Side-chain substitutions in a nanobody against Mediator subunit 11

The target is Mediator of RNA polymerase II transcription subunit 11.

Target sequence: MANERLRVLEDVEKEIASVLQCAGNIVLELSKDKTNASFLDRQLIQFQTSVNRVESELTSQIRYLTQVKRTTVVLVCERQQFQQQSCSA

Starting nanobody, numbered sequentially rather than by an antibody scheme: QVQLVESGGGLVQAGGSLRLSCAASGRLSSTAEIGWFRQAPGKEREFVAVVLWGAGYTDYAHSVKGRFTISRDNAKNTVYLQMNSLKPEDTAVYYCAVSQFGNFYGGDAYWGQGTQVTVSS

Modelled complex:
């Protein structure tokens, strides 16, 4: 449903913000005279996990939109073939 | 805002086991870290174990490795600390804490009320 898709996209937006926050935390920690290795390791794991989730979810959403778009083009092309189509898909 | 409720503390003989629970209210983000800390009388609060809510990665203080296991149940919004082979030096108030990005001492962490664990010899 449309509301569920919007919620999924909002969650992806929040995950993107998390990627940026993790990157910032890593840069700040690396700028310190003494760094906390355990904290850096956990931030790197969080960063990678968030990037992978964003990539996976965006790929899924793009694939869905591509399928909807392709179906629409096919229906338009079928309707217009009768009249010398300029349709290209 | 997250609220934390610890349970499972008590009195146990050395060599025994206890399982602590930390139930979180509200939704935890994928980057949240939930940790267990403990404080013995007259000592500073010390790190015990941490789990990354989304990734599931765990880490432990050296003093508890091999004896304690942290785990999470995402469906119940709960984190557990299984404490085995308990020693008298494990006696402390155990606190659950959550931090969105693992900085537990920067003021961004939420802390539970604590649960007393007493290990008798």
């Amino acid at each position: 449903m449309a509301n569920e898709r919007l919620r999924v996209l909002e969650d992806v937006e929040k995950e993107i913000a998390s990627v940026l926050q993790c990157a910032g935390n890593i840069v700040l920690e690396l700028s310190k005279d003494k760094t906390n290795a355990s904290f850096l390791d956990r931030q790197l794991i969080q960063f990678q996990t968030s990037v992978n989730r964003v990539e996976s979810e965006l790929t899924s959403q793009i694939r869905y939109l591509t399928q909807v778009k392709r179906t629409t083009v096919v229906l338009v092309c079928e309707r217009q073939q009768f009249q010398q189509q300029s349709c290209s898909a | 805002q997250v609220q934390l409720v610890e349970s499972g503390g008590g009195l146990v003989q050395a060599g025994g086991s206890l399982r602590l629970s930390c139930a979180a209210s509200g939704r935890l983000s994928s980057t949240a870290e939930i940790g267990w800390f403990r404080q013995a009388p007259g000592k500073e609060r010390e790190f015990v174990a941490v789990v990354l809510w989304g990734a599931g990665y765990t880490d432990y203080a050296h003093s508890v490795k091999g004896r304690f296991t942290i785990s999470r149940d995402n469906a119940k919004n709960t984190v557990y600390l299984q404490m085995n082979s308990l020693k008298p030096e494990d006696t402390a108030v155990y606190y659950c804490a959550v931090s969105q990005f693992g900085n537990f001492y920067g003021g961004d962490a939420y802390w539970g009320q604590g649960t007393q664990v007493t290990v008798s010899s």

All structures and binding outcomes here are predictions from modeling, not measurements.

The first variant changes the nanobody's Asp59 to Gln in CDR2 and gives a predicted gain. Aspartate hydrogen-bonds to target Ser38. Glutamine bonds to the backbone of Ser38 and to target Arg42 and rests against both, so its extra reach probably helps. Binder Glu33 also acquires a hydrogen bond to target Gln46. This variant becomes the working design.

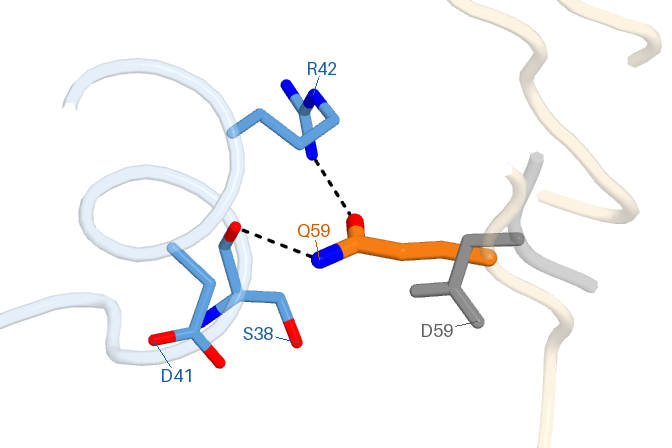
Asp59 to Gln beside target Ser38, Asp41 and Arg42, with the old side chain gray, the new one orange and target residues blue. Throughout, dashed lines are the polar contacts of just the one model drawn; the text counts only contacts that most of the models share.

Ser30 to Thr in CDR1 leaves predicted binding about the same. Serine hydrogen-bonds to target Arg53, whereas threonine leans on Arg53 and bonds to target Glu15. The trade appears even, and Ser30 stays.

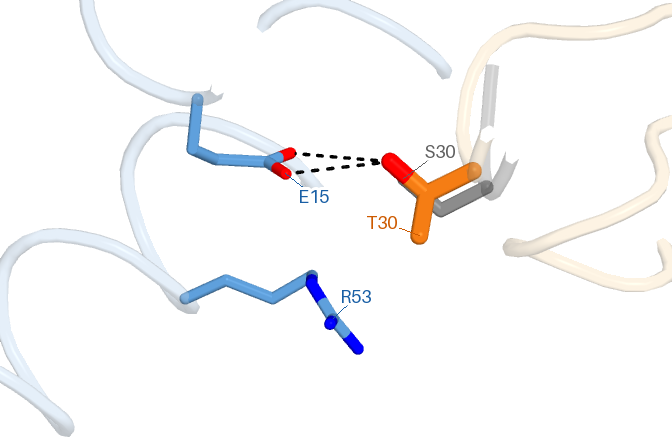
Ser30 to Thr, with target Glu15 and Arg53.

Leu52 to Ala in CDR2 brings a predicted loss. Leucine lies against target Arg42, Ile45 and Gln46, while alanine makes no lasting contact and the nanobody sits differently. A methyl group is probably too small to cover this stretch of helix, and Leu52 is retained.

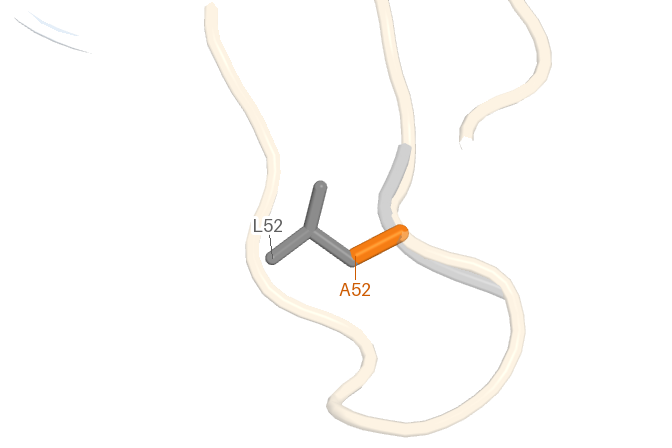
Leu52 to Ala, with the earlier binder overlaid on the new pose.

Combining Ser30 to Asp in CDR1 with Phe101 to Leu in CDR3 produces a large predicted loss. In the working design, Ser30 bonds to target Arg53, and Phe101 covers target Ser18, Gln21 and Cys22 while its backbone bonds to Gln43. The variant cannot be placed reliably on the target and is dropped. Either the new charge or the missing aromatic ring could be responsible.

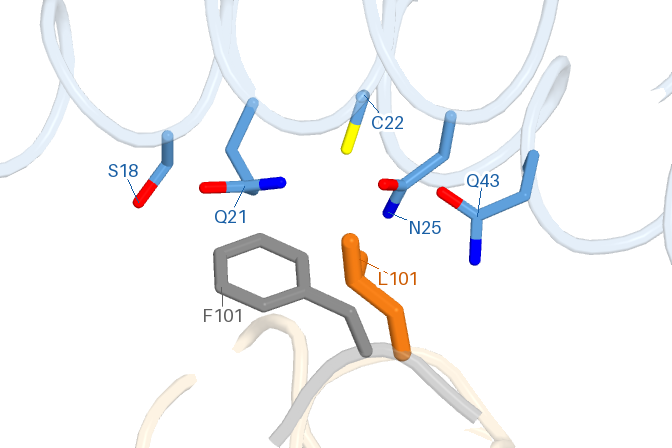
Phe101 to Leu, overlaid on the earlier pose near target Ser18, Gln21, Cys22 and Gln43.

Gly54 to Ala in CDR2, together with Asn103 to Tyr in CDR3, yields a predicted gain. Gly54 has no steady contact, and alanine only grazes target Thr49. Asn103 just brushes target Phe39, but tyrosine packs against Phe39 and Asn25 and hydrogen-bonds to the latter. A ring tipped with a hydroxyl plausibly suits this aromatic and polar pair, although neither substitution is tested alone.

Elsewhere, the backbone hydrogen bond to target Gln46 passes from binder Thr31 to Ser30, binder Glu33 loses its bond to that glutamine, and Phe101 leaves target Ser18. Both substitutions join Gln59 in the working design.

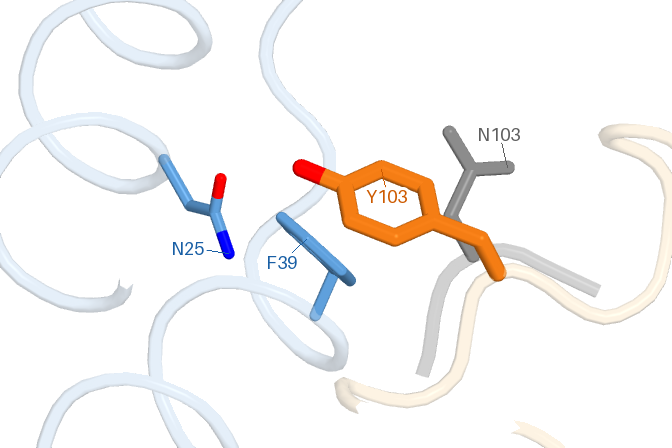
Asn103 to Tyr, with target Asn25 and Phe39.

Pairing Leu52 to Ser with Gly102 to Arg in CDR3 causes a large predicted loss. Beforehand, Leu52 supplies nonpolar packing and the Gly102 backbone hydrogen-bonds to target Arg42. No dependable bound arrangement emerges afterward. Serine may be too small and polar, or arginine too bulky, and neither is kept.

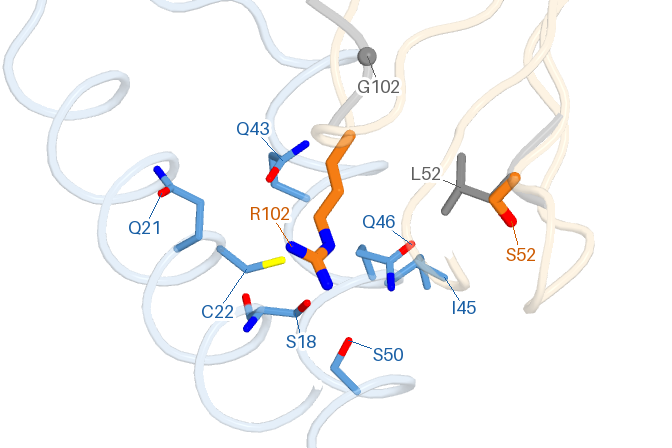
Gly102 to Arg and Leu52 to Ser, overlaid on the earlier pose near target Gln21, Cys22, Gln43, Ile45 and Gln46.

With Tyr57 to Thr in CDR2, the result is a large predicted loss. Tyrosine lies against target Arg42 and Ile45, and the threonine variant has no trustworthy placement. A short, branched side chain probably cannot replace the broad surface of the ring, so Tyr57 remains.

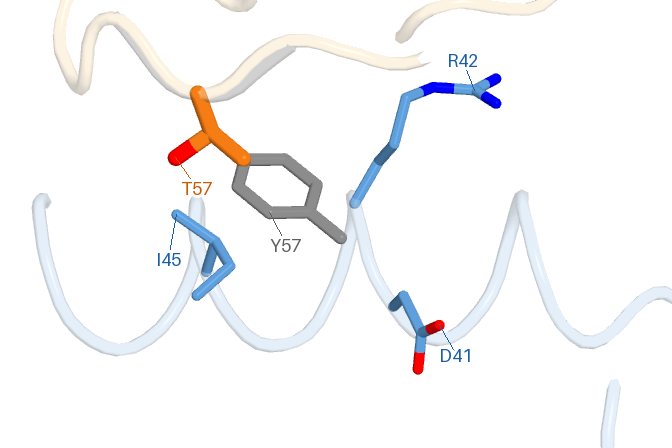
Tyr57 to Thr, overlaid on the earlier pose near target Asp41, Arg42 and Ile45.

Changing Gly102 to Asn gives a large predicted loss. The backbone bond to target Arg42 gives way to glancing contacts with target Ser18, Gln21, Cys22, Asn25, Gln43 and Gln46. Binder Glu33 no longer packs against Arg42, and binder Phe101 comes off Gln21 and Cys22. A new salt bridge from Arg27 to target Asp11 and contact between Thr31 and target Ser18 do not compensate. Glycine, which stays, probably permits a close fit that a side chain disrupts.

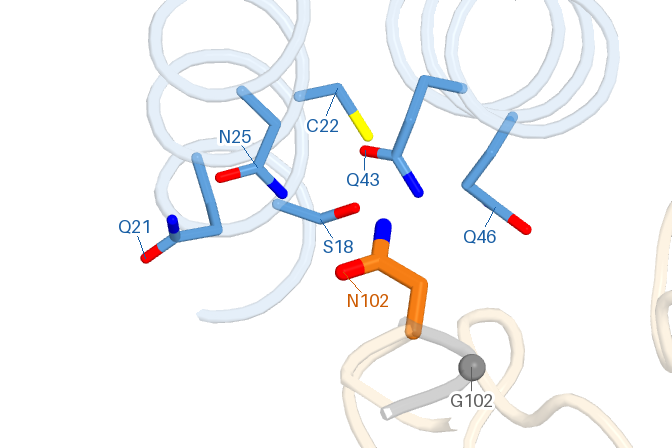
Gly102 to Asn near target Ser18, Gln21, Cys22 and Gln43, with the earlier binder overlaid on the new pose.

Leu52 to Ile with Tyr103 to Arg comes out as a predicted loss. Isoleucine touches the same target residues as leucine. Arginine keeps the hydrogen bond to target Asn25 but lacks tyrosine's packing against Asn25 and Phe39. That suggests the ring matters, though the substitutions are not separated, contacts around target Gln46 rearrange, and Phe101 regains target Ser18. The working design is unchanged.

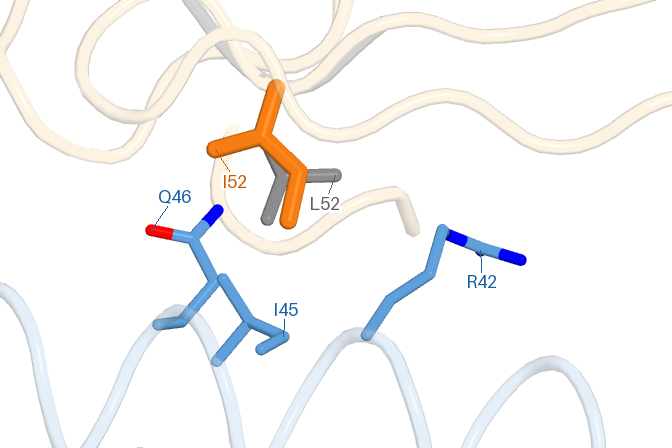
Leu52 to Ile, with target Arg42, Ile45 and Gln46.

Glu33 to Tyr in CDR1 plus Tyr57 to Phe leads to a large predicted loss. Both original residues touch target Arg42, and Glu33 forms a salt bridge with it. The variant's position is too uncertain to assign contacts, and it is set aside. Losing the charge pair is a plausible cause, but added bulk at 33 or the missing hydroxyl at 57 may contribute.

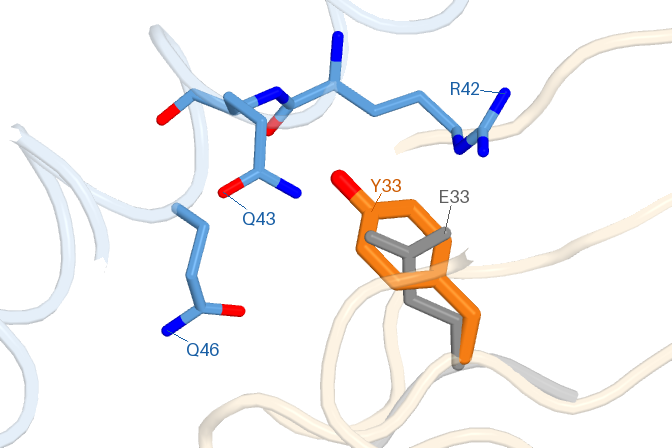
Glu33 to Tyr, overlaid on the earlier pose near target Arg42, Gln43 and Gln46.

For Thr31 to Gln in CDR1 with Val50 to Glu in CDR2, the predicted loss is large. Thr31 normally rests on target Gln46 and Val50 on target Arg42, but the variant yields no credible complex and is discarded. Although glutamate could in principle pair with arginine, burying its charge may be costly, and the longer glutamine may not fit.

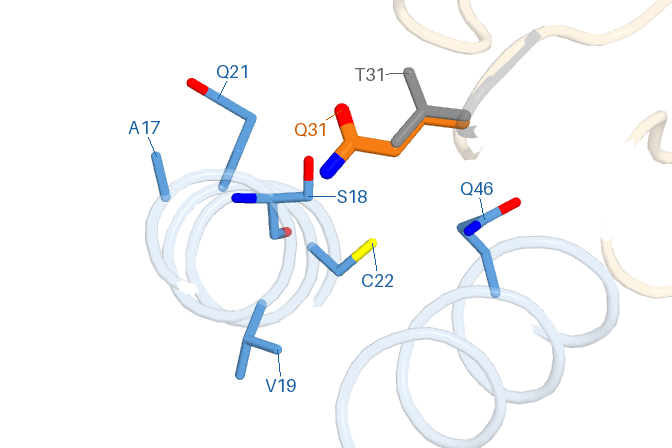
Thr31 to Gln, overlaid on the earlier pose near target Ser18, Gln21, Cys22 and Gln46.

Ser30 to His alongside Tyr57 to Arg gives a large predicted loss. In the current working design, Ser30 hydrogen-bonds to target Glu15 and, through its backbone, to target Gln46, while Tyr57 covers target Arg42 and Ile45. The replacements cannot be located with confidence and are not adopted. The result fits a need for the ring at 57, though histidine may share the blame.

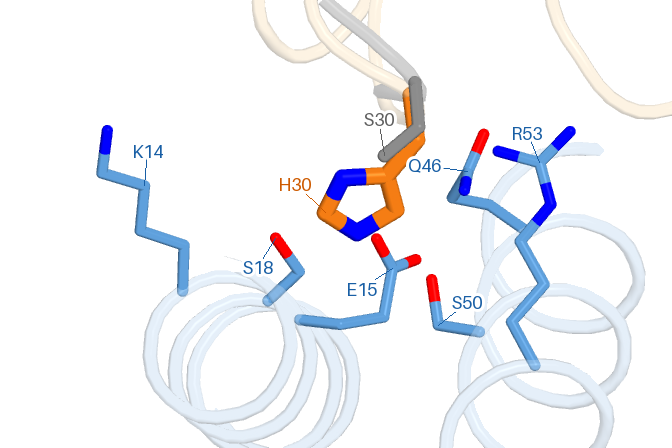
Ser30 to His, overlaid on the earlier pose near target Glu15, Gln46 and Arg53.

Making Ser30 to Thr and Leu52 to Gly together incurs a large predicted loss. The model finds no convincing way to seat this variant, and it goes no further. Threonine at 30 is tolerated in an earlier working design, whereas alanine at 52 is not, so losing leucine's contact with target Arg42, Ile45 and Gln46 is the likelier cause.

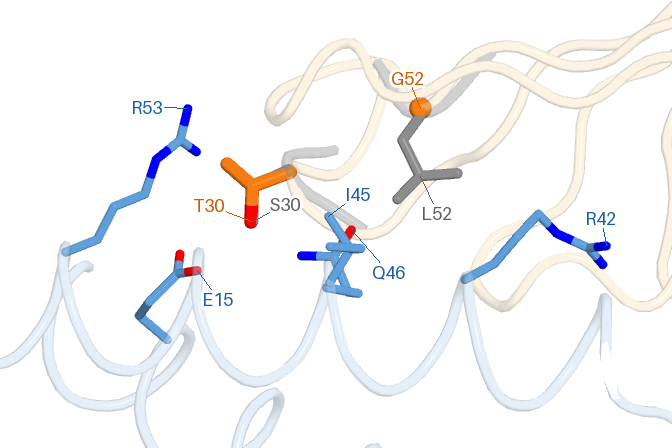
Leu52 to Gly and Ser30 to Thr, overlaid on the earlier pose near target Glu15, Arg42, Ile45, Gln46 and Arg53.

Ser30 to Asn is roughly neutral for predicted binding. Asparagine preserves the hydrogen bond to target Glu15 but not the backbone bond to target Gln46, which suggests that the latter is dispensable. Serine is retained.

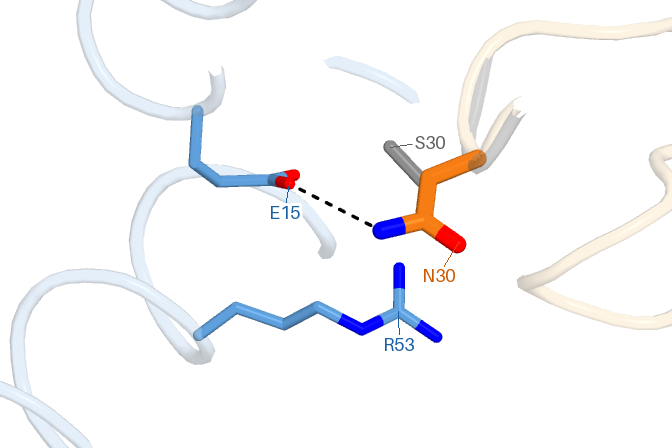
Ser30 to Asn, with target Glu15 and Arg53.

Ala55 to Pro in CDR2 makes little predicted difference. Proline keeps alanine's contact with target Thr49 and adds target Ile45. Binder Thr31 takes over Ser30's backbone bond to target Gln46 but stops packing there, and Phe101 regains target Ser18. These shifts bring no evident net benefit, and Ala55 stays.

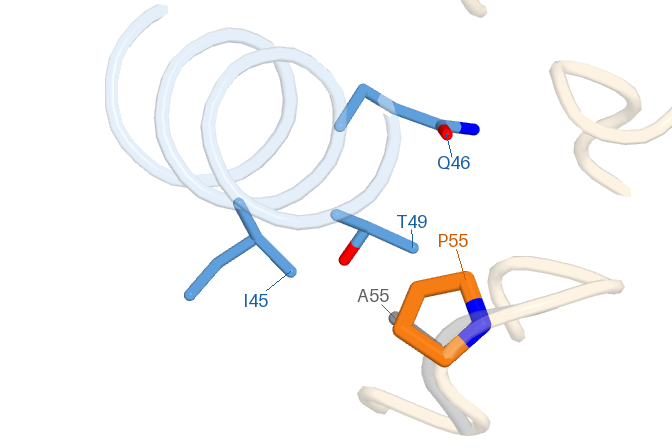
Ala55 to Pro, with target Ile45, Gln46 and Thr49.

Ala55 to Trp results in a large predicted loss. Alanine fits against target Thr49, while the tryptophan variant has no well-defined binding position and is rejected. A space that accepts alanine or proline is probably too tight for an indole ring.

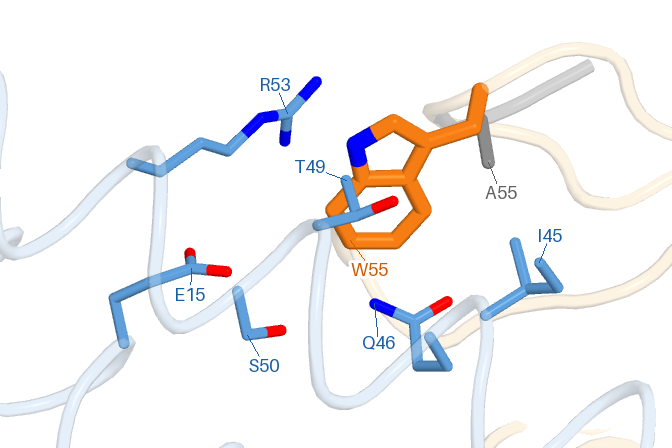
Ala55 to Trp, overlaid on the earlier pose near target Ile45, Gln46, Thr49 and Arg53.

Phe101 to Ile with Gly102 to Asp shows a large predicted loss. The original pair makes backbone hydrogen bonds to target Gln43 and Arg42, with the phenyl ring against target Gln21 and Cys22. The variant offers no reliable contacts to compare and is not kept. Replacing glycine could suffice to explain the loss, as the asparagine variant suggests, so isoleucine's share is unknown.

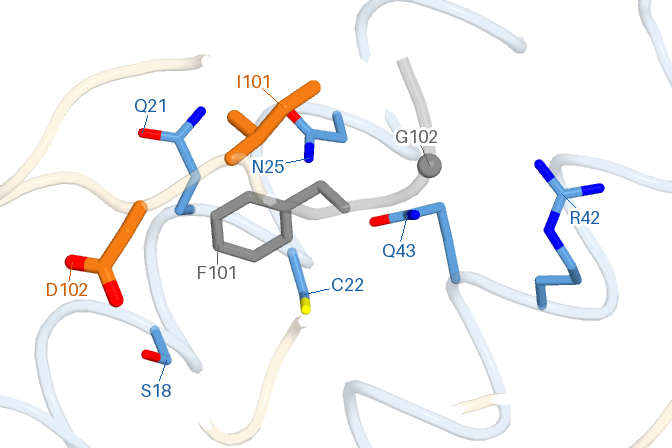
Phe101 to Ile and Gly102 to Asp, overlaid on the earlier pose near target Gln21, Cys22, Arg42 and Gln43.

The best design overall carries Gly54 to Ala, Asp59 to Gln and Asn103 to Tyr. It shows a large predicted gain over the starting nanobody, with moderate confidence in the modeled interface.

Final sequence: QVQLVESGGGLVQAGGSLRLSCAASGRLSSTAEIGWFRQAPGKEREFVAVVLWAAGYTQYAHSVKGRFTISRDNAKNTVYLQMNSLKPEDTAVYYCAVSQFGYFYGGDAYWGQGTQVTVSS

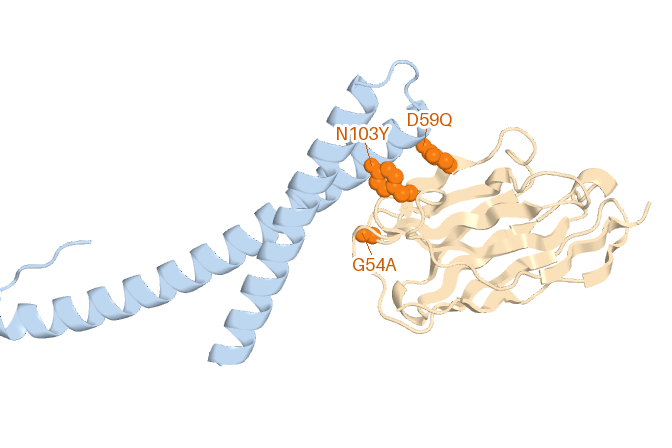
The final complex, with the target pale blue, the binder pale orange and side chains that differ from the start as orange spheres.

The predictions favor a binder that surrounds target Arg42 and covers neighboring Ile45 and Gln46. On the nanobody, that means a sizable aliphatic residue such as leucine at 52, tyrosine at 57, glutamine at 59 for hydrogen bonding, and glycine at 102 for close backbone contact. Single substitutions support each of these. The models also favor acidic Glu33, compact Thr31 and Val50, Phe101 against target Gln21 and Cys22, and Tyr103 against target Asn25 and Phe39, accompanied by binder Ala54, although that evidence comes from paired substitutions.

Binder position 30 tolerates serine, threonine or asparagine, and position 55 accepts alanine or proline. The predictions argue against shrinking 52 or 57, adding a side chain at 102 or placing a bulky ring at 55 and, less certainly, against removing the charge at 33, adding one at 50 or giving up the aromatic rings at 101 and 103.